Reshaping a minibinder against the acyltransferase YncA

The starting design is a helical minibinder of 92 residues that lays its second and third helices against YncA, an L-amino acid N-acyltransferase from Paenibacillaceae. All structures and all effects on binding described here are computed, not measured.

Target sequence: MGHYNKIHFTDKRGRDIVLRAATSADAEQVLAYNRSIFQEAPYLLTTLEEFTITAEDERRWIEDIQQDPDSLILIAIYEGEVAGFLDFQRGHRRRIAHTGSFSINIRRDLRGGGLGTRMLQELITWATARPELEKIWLQVFATNQPAISLYESQGFVQDSLMEKQIKLENGEYVDLVGMGLLLPPKTGEENKG

Starting binder sequence: MEKEEVIKLLQEILDTDDPKEIKEYIDEIYDILEEFLEETKGSKDEEDEELRALFREIRRELLNIVQLFASSPNYSMKQFKFDIASIKRALE

Folding the sequences together gives this model.
């Protein structure tokens, strides 16, 4: 996992947040957090509720990311519990290794205080410092306007659309939107040896 | 051969909608990949080095897909099957 210095900040509503990189010791809390997020906003088929992963699955995943210096799992801690989660992973195939993709989610009670904006800004700063990274990107449901607005506010632009990519159980379709941010050119590239 | 076994298990995942069966096949794939990576650790054989690199990449992609499938409200069974098929094609 790429180096990330732990930070402390107070959100817009006065809540004290710690942002830090995840370790495999966080596996049980990360599992519990991801389950709670899934339950709050289930956009997926009911069969996903039957797919149970374990703390061992989370540990495997976090340990794999810990071995990749160009990837990051960032967690927000509030009152000793995970309150926000961001994962970023660099493309590993040669022709896409200049890019990376991420996802971000915030625990419902922590939304609206600027935590999502701060975590996204921390990713952008971190990714901009990586000499191999030129683009970061994500996918989001076209119906998720709050998330789209957040990404646009940080300079992301839509660069793809997958029409009717998701079919809900009620027969309705949801488009999947791809959004990207081109990172600024690295300082001093012409003078590096 | 381990690569052929992984391809077969990926096909088994594509052929079922039962999440419990899907999880069992995924766990079998982890065992194959992790055993190969451990058994060939430190080998300088060119074929072993190439397979280790491929298997690390496949394991990483699979771990991410599992994480998304289990915990992301924006990740569907259809997207899961698409991503599994992509892994299978990369091995073929």
């Amino acid at each position: 996992m790429g180096h990330y210095n732990k930070i402390h900040f107070t959100d817009k509503r006065g809540r004290d947040i710690v942002l830090r990189a995840a370790t495999s010791a966080d596996a049980e809390q990360v599992l519990a957090y991801n389950r709670s997020i899934f339950q709050e906003a289930p956009y997926l088929l009911t069969t996903l509720e039957e797919f149970t992963i374990t703390a061992e699955d989370e540990r495997r995943w976090i340990e794999d990311i810990q071995q990749d210096p160009d990837s990051l799992i960032l967690i927000a801690i509030y009152e000793g519990e995970v309150a926000g989660f961001l994962d970023f992973q660099r493309g590993h195939r040669r022709r896409i290794a200049h890019t990376g993709s991420f996802s971000i989610n915030i625990r419902r009670d922590l939304r609206g205080g600027g935590l999502g904006t701060r975590m996204l800004q921390e990713l952008i700063t971190w990714a901009t410092a990586r000499p191999e990274l030129e683009k970061i990107w994500l996918q989001v449901f076209a119906t998720n306007q709050p998330a789209i607005s957040l990404y646009e506010s940080q300079g992301f632009v839509q660069d793809s659309l997958m029409e009717k990519q998701i079919k809900l159980e009620n027969g309705e379709y949801v488009d999947l939107v791809g959004m990207g941010l081109l990172l600024p050119p690295k300082t001093g590239e012409e003078n590096k040896g | 051969m381990e690569k052929e076994e992984v391809i077969k298990l990926l096909q088994e995942i594509l052929d079922t909608d039962d999440p419990k069966e899907i999880k069992e096949y995924i766990d079998e794939i982890y065992d194959i990949l992790e055993e190969f990576l451990e058994e060939t650790k430190g080998s300088k054989d060119e074929e072993d080095e190439e397979l280790r690199a491929l298997f690390r990449e496949i394991r990483r992609e699979l771990l991410n897909i599992v994480q998304l499938f289990a915990s992301s409200p924006n990740y569907s069974m259809k997207q899961f099957k698409f991503d599994i098929a992509s892994i299978k094609r990369a091995l073929e």

Binder residues P19, I22, K23, I26, V66, F69 and A70 gather around F51, an aromatic residue in a target loop. Binder Q67 reaches target E58 and W61, while salt bridges join binder K23, E34 and R60 to target D57, R60 and D64, respectively. Each trial mutates the best design so far, called the incumbent, and is compared with it.

Trial 1 makes Y30F in helix 2, removing the hydroxyl from a tyrosine that rests against target R60. In summary, Y30F is a predicted setback. The variant cannot be placed reliably on the target, so its contacts offer no explanation. The starting design stays.

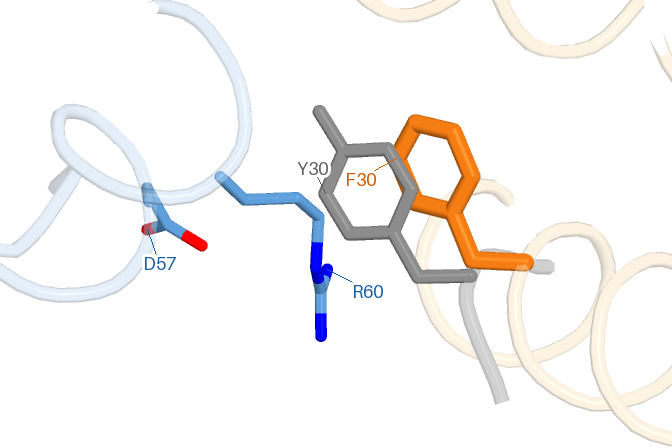
Y30F near target D57 and R60, with the old side chain in gray, the new one in orange and target residues in blue. Throughout, dashed lines are the polar contacts of just the one model drawn; only those that persist from model to model count as bonds in the text.

Trial 2 makes Q67T in helix 3, where glutamine hydrogen-bonds to target E58 and lies against target W61. Q67T is expected to weaken the complex greatly and is discarded. No dependable binding mode emerges. The short, branched threonine probably cannot reach the same partners, and it is less suited to a helix.

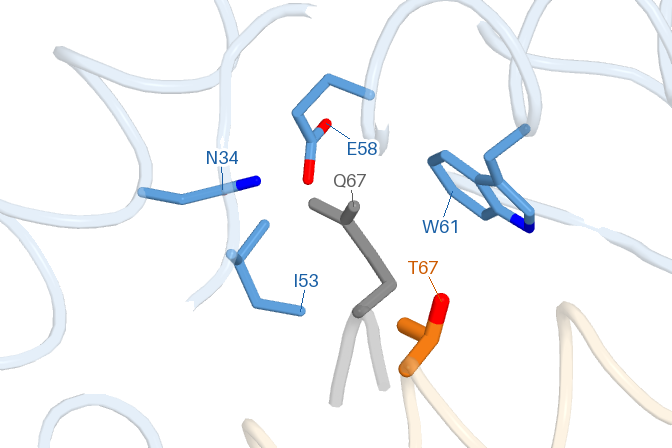
Q67T with target N34, I53, E58 and W61.

Trial 3 combines I22T in helix 2 with N74G in a loop. The isoleucine contacts target F51, and the asparagine has no consistent partner. In predicted binding, the variant is essentially unchanged, so the incumbent stands. T22 still meets F51, and G74 grazes target Q165 and I166, suggesting some tolerance at both positions.

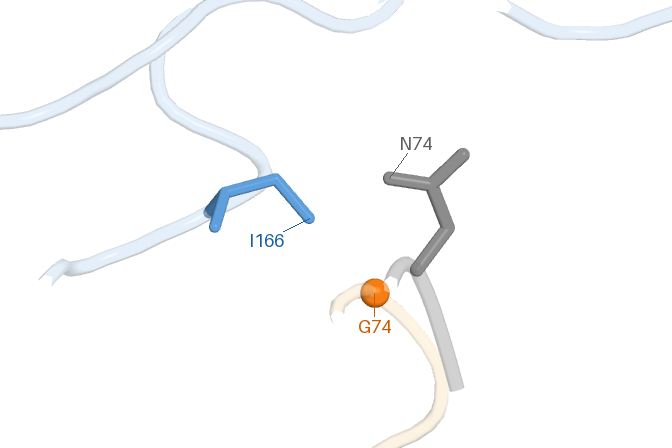
N74G near target I166, with the old binder laid onto the new pose.

Trial 4 pairs N64G and S71K in helix 3. The asparagine hydrogen-bonds to target Q89, and the serine only brushes target F38. With both introduced, the computed verdict is improvement, and this variant becomes the incumbent. G64 makes no lasting contact, but K71 lies against F38 and forms a salt bridge with target E58. Lysine's long hydrocarbon stem and charged tip plausibly suit these aromatic and acidic neighbors, although neither mutation is tested alone.

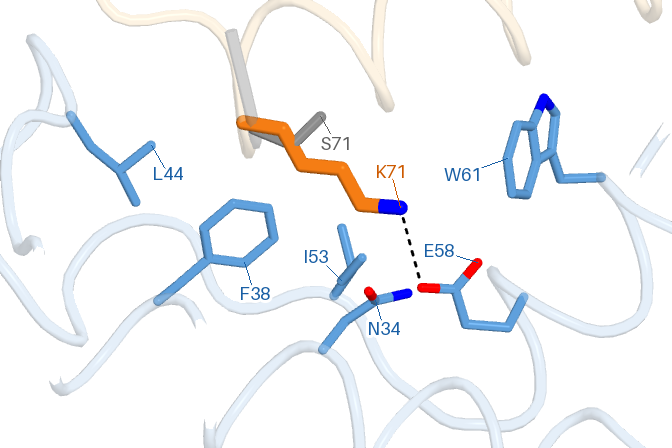
S71K among target N34, F38, E58 and W61, with the old binder laid onto the new pose.

Trial 5 makes E47D, shortening a helix 3 side chain with no regular target contact. The binder bearing E47D is predicted to engage the target about as tightly as the incumbent, and is not adopted. D47 likewise finds no partner, which may explain the indifference, though a hydrogen bond from binder N74 to target Q139 disappears.

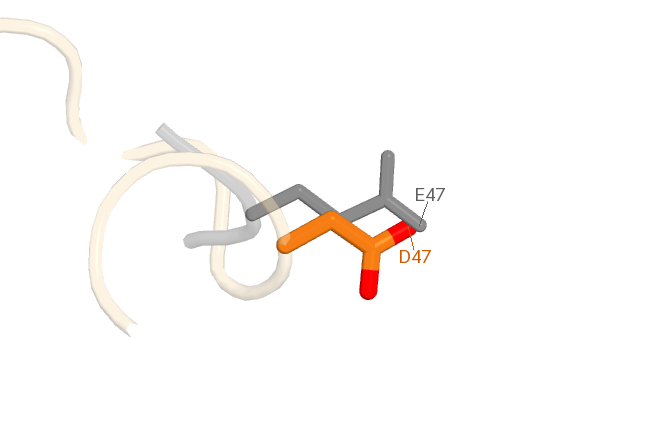
E47D, with no target residue close enough to draw.

Trial 6 makes S72L at a loop position that has no stable hold on the target. The prediction amounts to a setback, and serine stays. L72 skims target L45 and Q139, while binder I22 loses target F51 and binder N74 loses its hydrogen bond to Q139. The added bulk may shift the binder while gaining little in return.

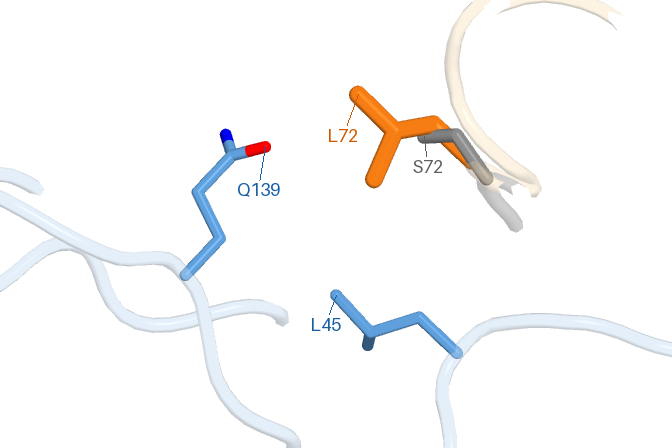
S72L beside target L45 and Q139.

Trial 7 makes P19Y in helix 2, where proline sits against target E50 and F51. This mutation is expected to weaken the complex and is dropped. Tyrosine keeps both partners, but binder P73 parts from target I166. The larger ring may alter how the whole binder is seated.

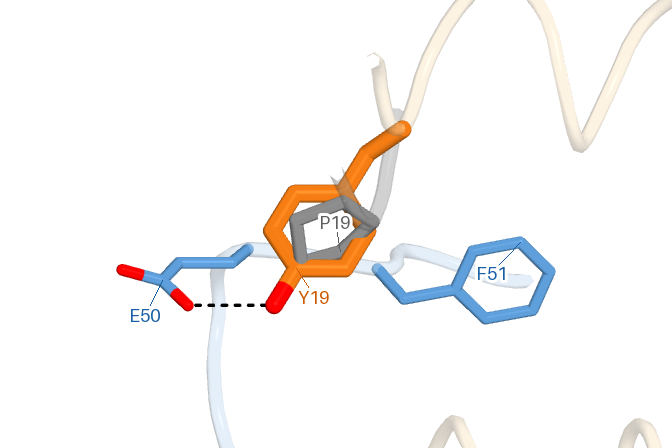
P19Y beside target E50 and F51.

Trial 8 makes R60A in helix 3. This binder arginine contacts target H92 and forms a salt bridge with target D64. Modelled binding is improved, and R60A is carried forward. Alanine only grazes those residues, but binder R59 now pairs with D64 and binder L63 gains contact with target W61. Binder P73 and N74 lose contact with target I166 and Q165, respectively. A smaller residue probably lets the helix settle while its neighbor takes over the salt bridge.

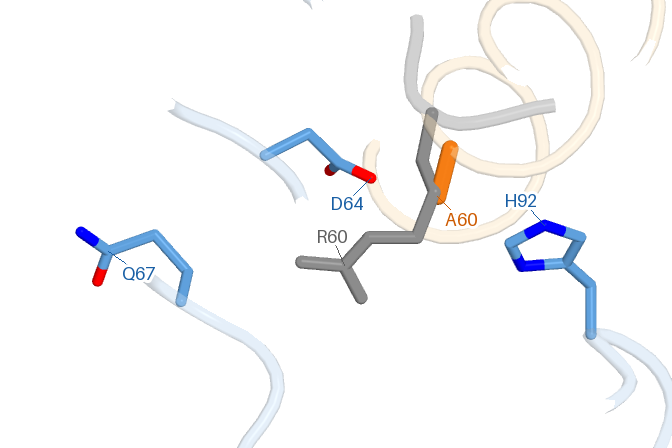
R60A with target D64, Q67 and H92.

Trial 9 combines A70M and K71I in helix 3. The alanine nestles against target F51 and I53, and the lysine against target F38. With this pair, the computed verdict is severe impairment, and neither is kept. M70 touches target N34, F38 and I53 but no longer F51, while I71 retains F38. Crowding at position 70 or loss of charge at 71 could be responsible.

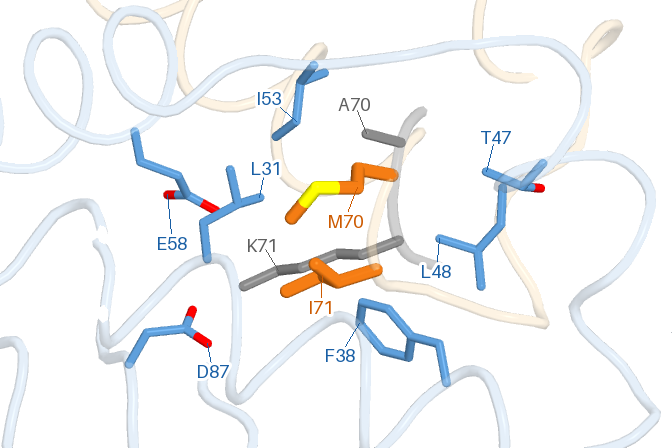
A70M and K71I amid target residues including F38, I53 and E58.

Trial 10 joins K23H in helix 2 to E61R in helix 3. The lysine touches target F51 and pairs with target D57, while the glutamate touches target H92 and pairs with target R93. This binder is predicted to engage far less tightly than the incumbent and is set aside. Its placement is too uncertain to assign contacts. Both salt bridges are probably sacrificed, and R61 may repel R93, but the effects cannot be separated.

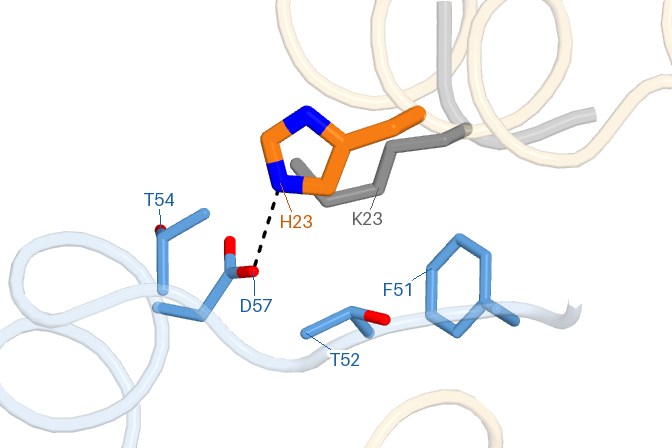
K23H near target F51, T52, T54 and D57.

Trial 11 makes R59H and L63S in helix 3. The arginine pairs with target D64 but lies near the like charge of target R60. The leucine contacts target R60, W61 and D64. Taken together, the mutations are a predicted improvement and enter the incumbent. Both new side chains hydrogen-bond to D64, with H59 resting against R60 and S63 against W61. Binder A60 also closes onto D64. Reduced repulsion and the new hydrogen bonds may both contribute.

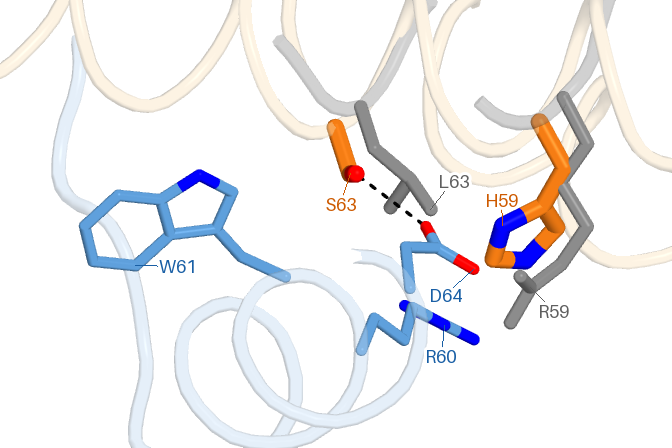
R59H and L63S with target R60, W61 and D64.

Trial 12 combines E61I with I84V. The glutamate contacts target H92 and bridges to target R93, whereas the isoleucine, in helix 4, has no persistent partner. The pair is expected to weaken the complex and is rejected. I61 keeps H92 but loses the salt bridge, V84 remains unengaged, and a backbone hydrogen bond between binder S86 and R93 vanishes. Loss of the acidic group is the likelier cause, though I84V may contribute.

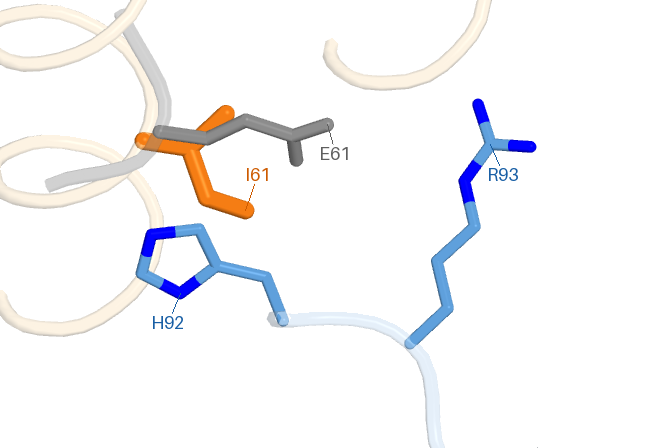
E61I beside target H92 and R93.

Trial 13 makes E61P alone, replacing the same partner of target H92 and R93. Predicted binding is greatly impaired, so glutamate stays. Proline holds neither residue, binder S86 loses its backbone hydrogen bond with R93, and binder K71 leaves target N34, although binder P73 gains target I166. Besides removing the charge, proline probably distorts helix 3 because it cannot donate a backbone hydrogen bond.

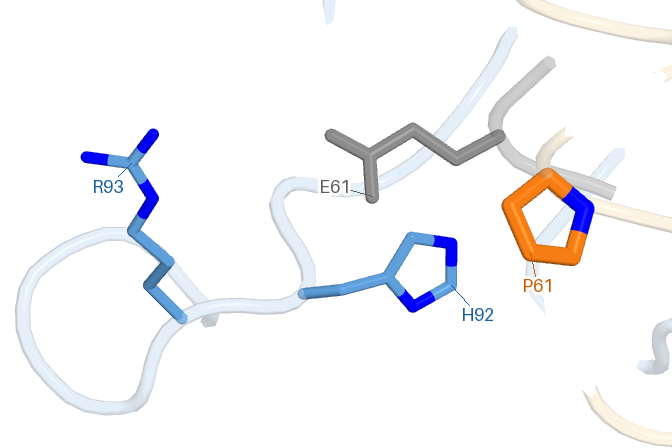
E61P beside target H92 and R93.

Trial 14 applies Y30F to the present incumbent, where tyrosine still leans on target R60. This time the computed verdict is no appreciable change, and tyrosine is retained. F30 preserves the contact, suggesting that the ring suffices here. The contrast with trial 1 indicates that a mutation's effect can depend on the surrounding design.

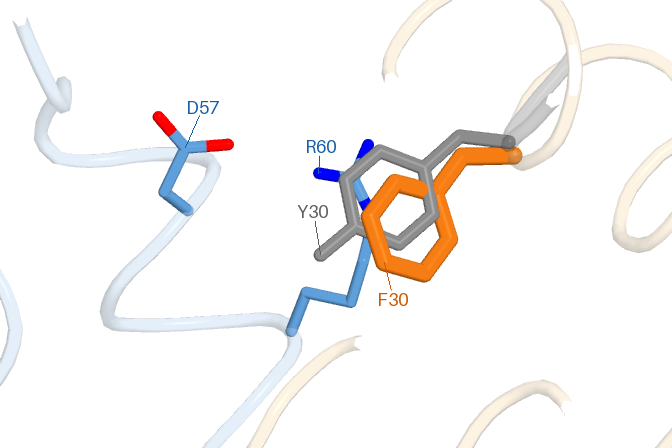
Y30F with target D57 and R60.

Trial 15 makes A60H in helix 3, where alanine fits against target D64. The binder bearing A60H is predicted to hold less tightly than the incumbent, so alanine remains. Histidine reaches target D64, D68 and H92 and hydrogen-bonds to D68. However, binder K71 loses target N34, binder P73 loses target F141, and binder S86 loses its backbone hydrogen bond with target R93. As with arginine, a large residue here seems to gain local contacts at the expense of overall fit.

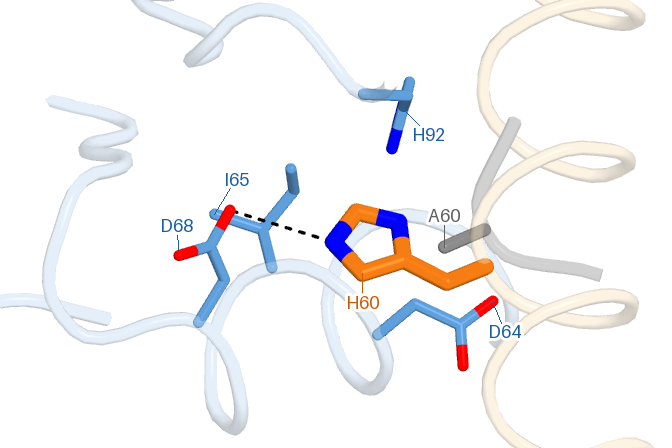
A60H with target D64, I65, D68 and H92.

The best design overall carries R59H, R60A, L63S, N64G and S71K. It is predicted to bind far better than the starting design, and its interface is modelled with confidence.

Final binder sequence: MEKEEVIKLLQEILDTDDPKEIKEYIDEIYDILEEFLEETKGSKDEEDEELRALFREIHAELSGIVQLFAKSPNYSMKQFKFDIASIKRALE

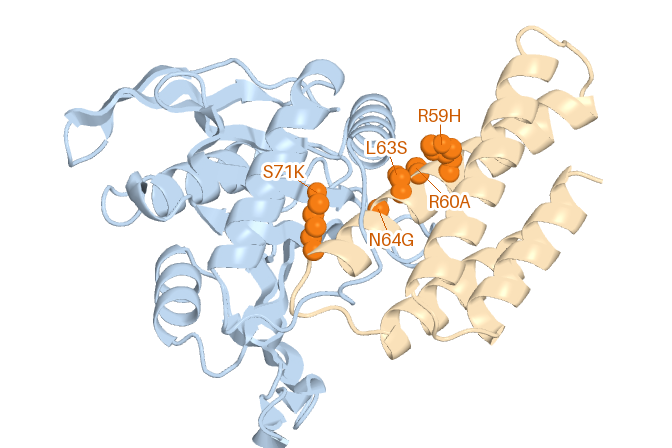
The final complex, with the target in pale blue, the binder in pale orange and side chains that differ from the start as orange spheres.

Against this target, the predictions favor a largely nonpolar cradle for target F51, built from binder P19, I22, I26, V66, F69 and a small A70. Around it they favor complementary charges, with binder K23, E34, E61 and K71 facing target D57, R60, R93 and E58, respectively. Binder position 67 does better with glutamine's reach toward target E58 and W61. Near target D64, the preferred binder arrangement is a small residue at 60 with hydrogen-bonding side chains at 59 and 63. Several of these preferences rest on paired mutations or on modelled contacts alone. The predictions discourage added bulk at binder positions 19, 60, 72 and possibly 70, shortening Q67, removing the charge at 61 and, especially, placing proline there.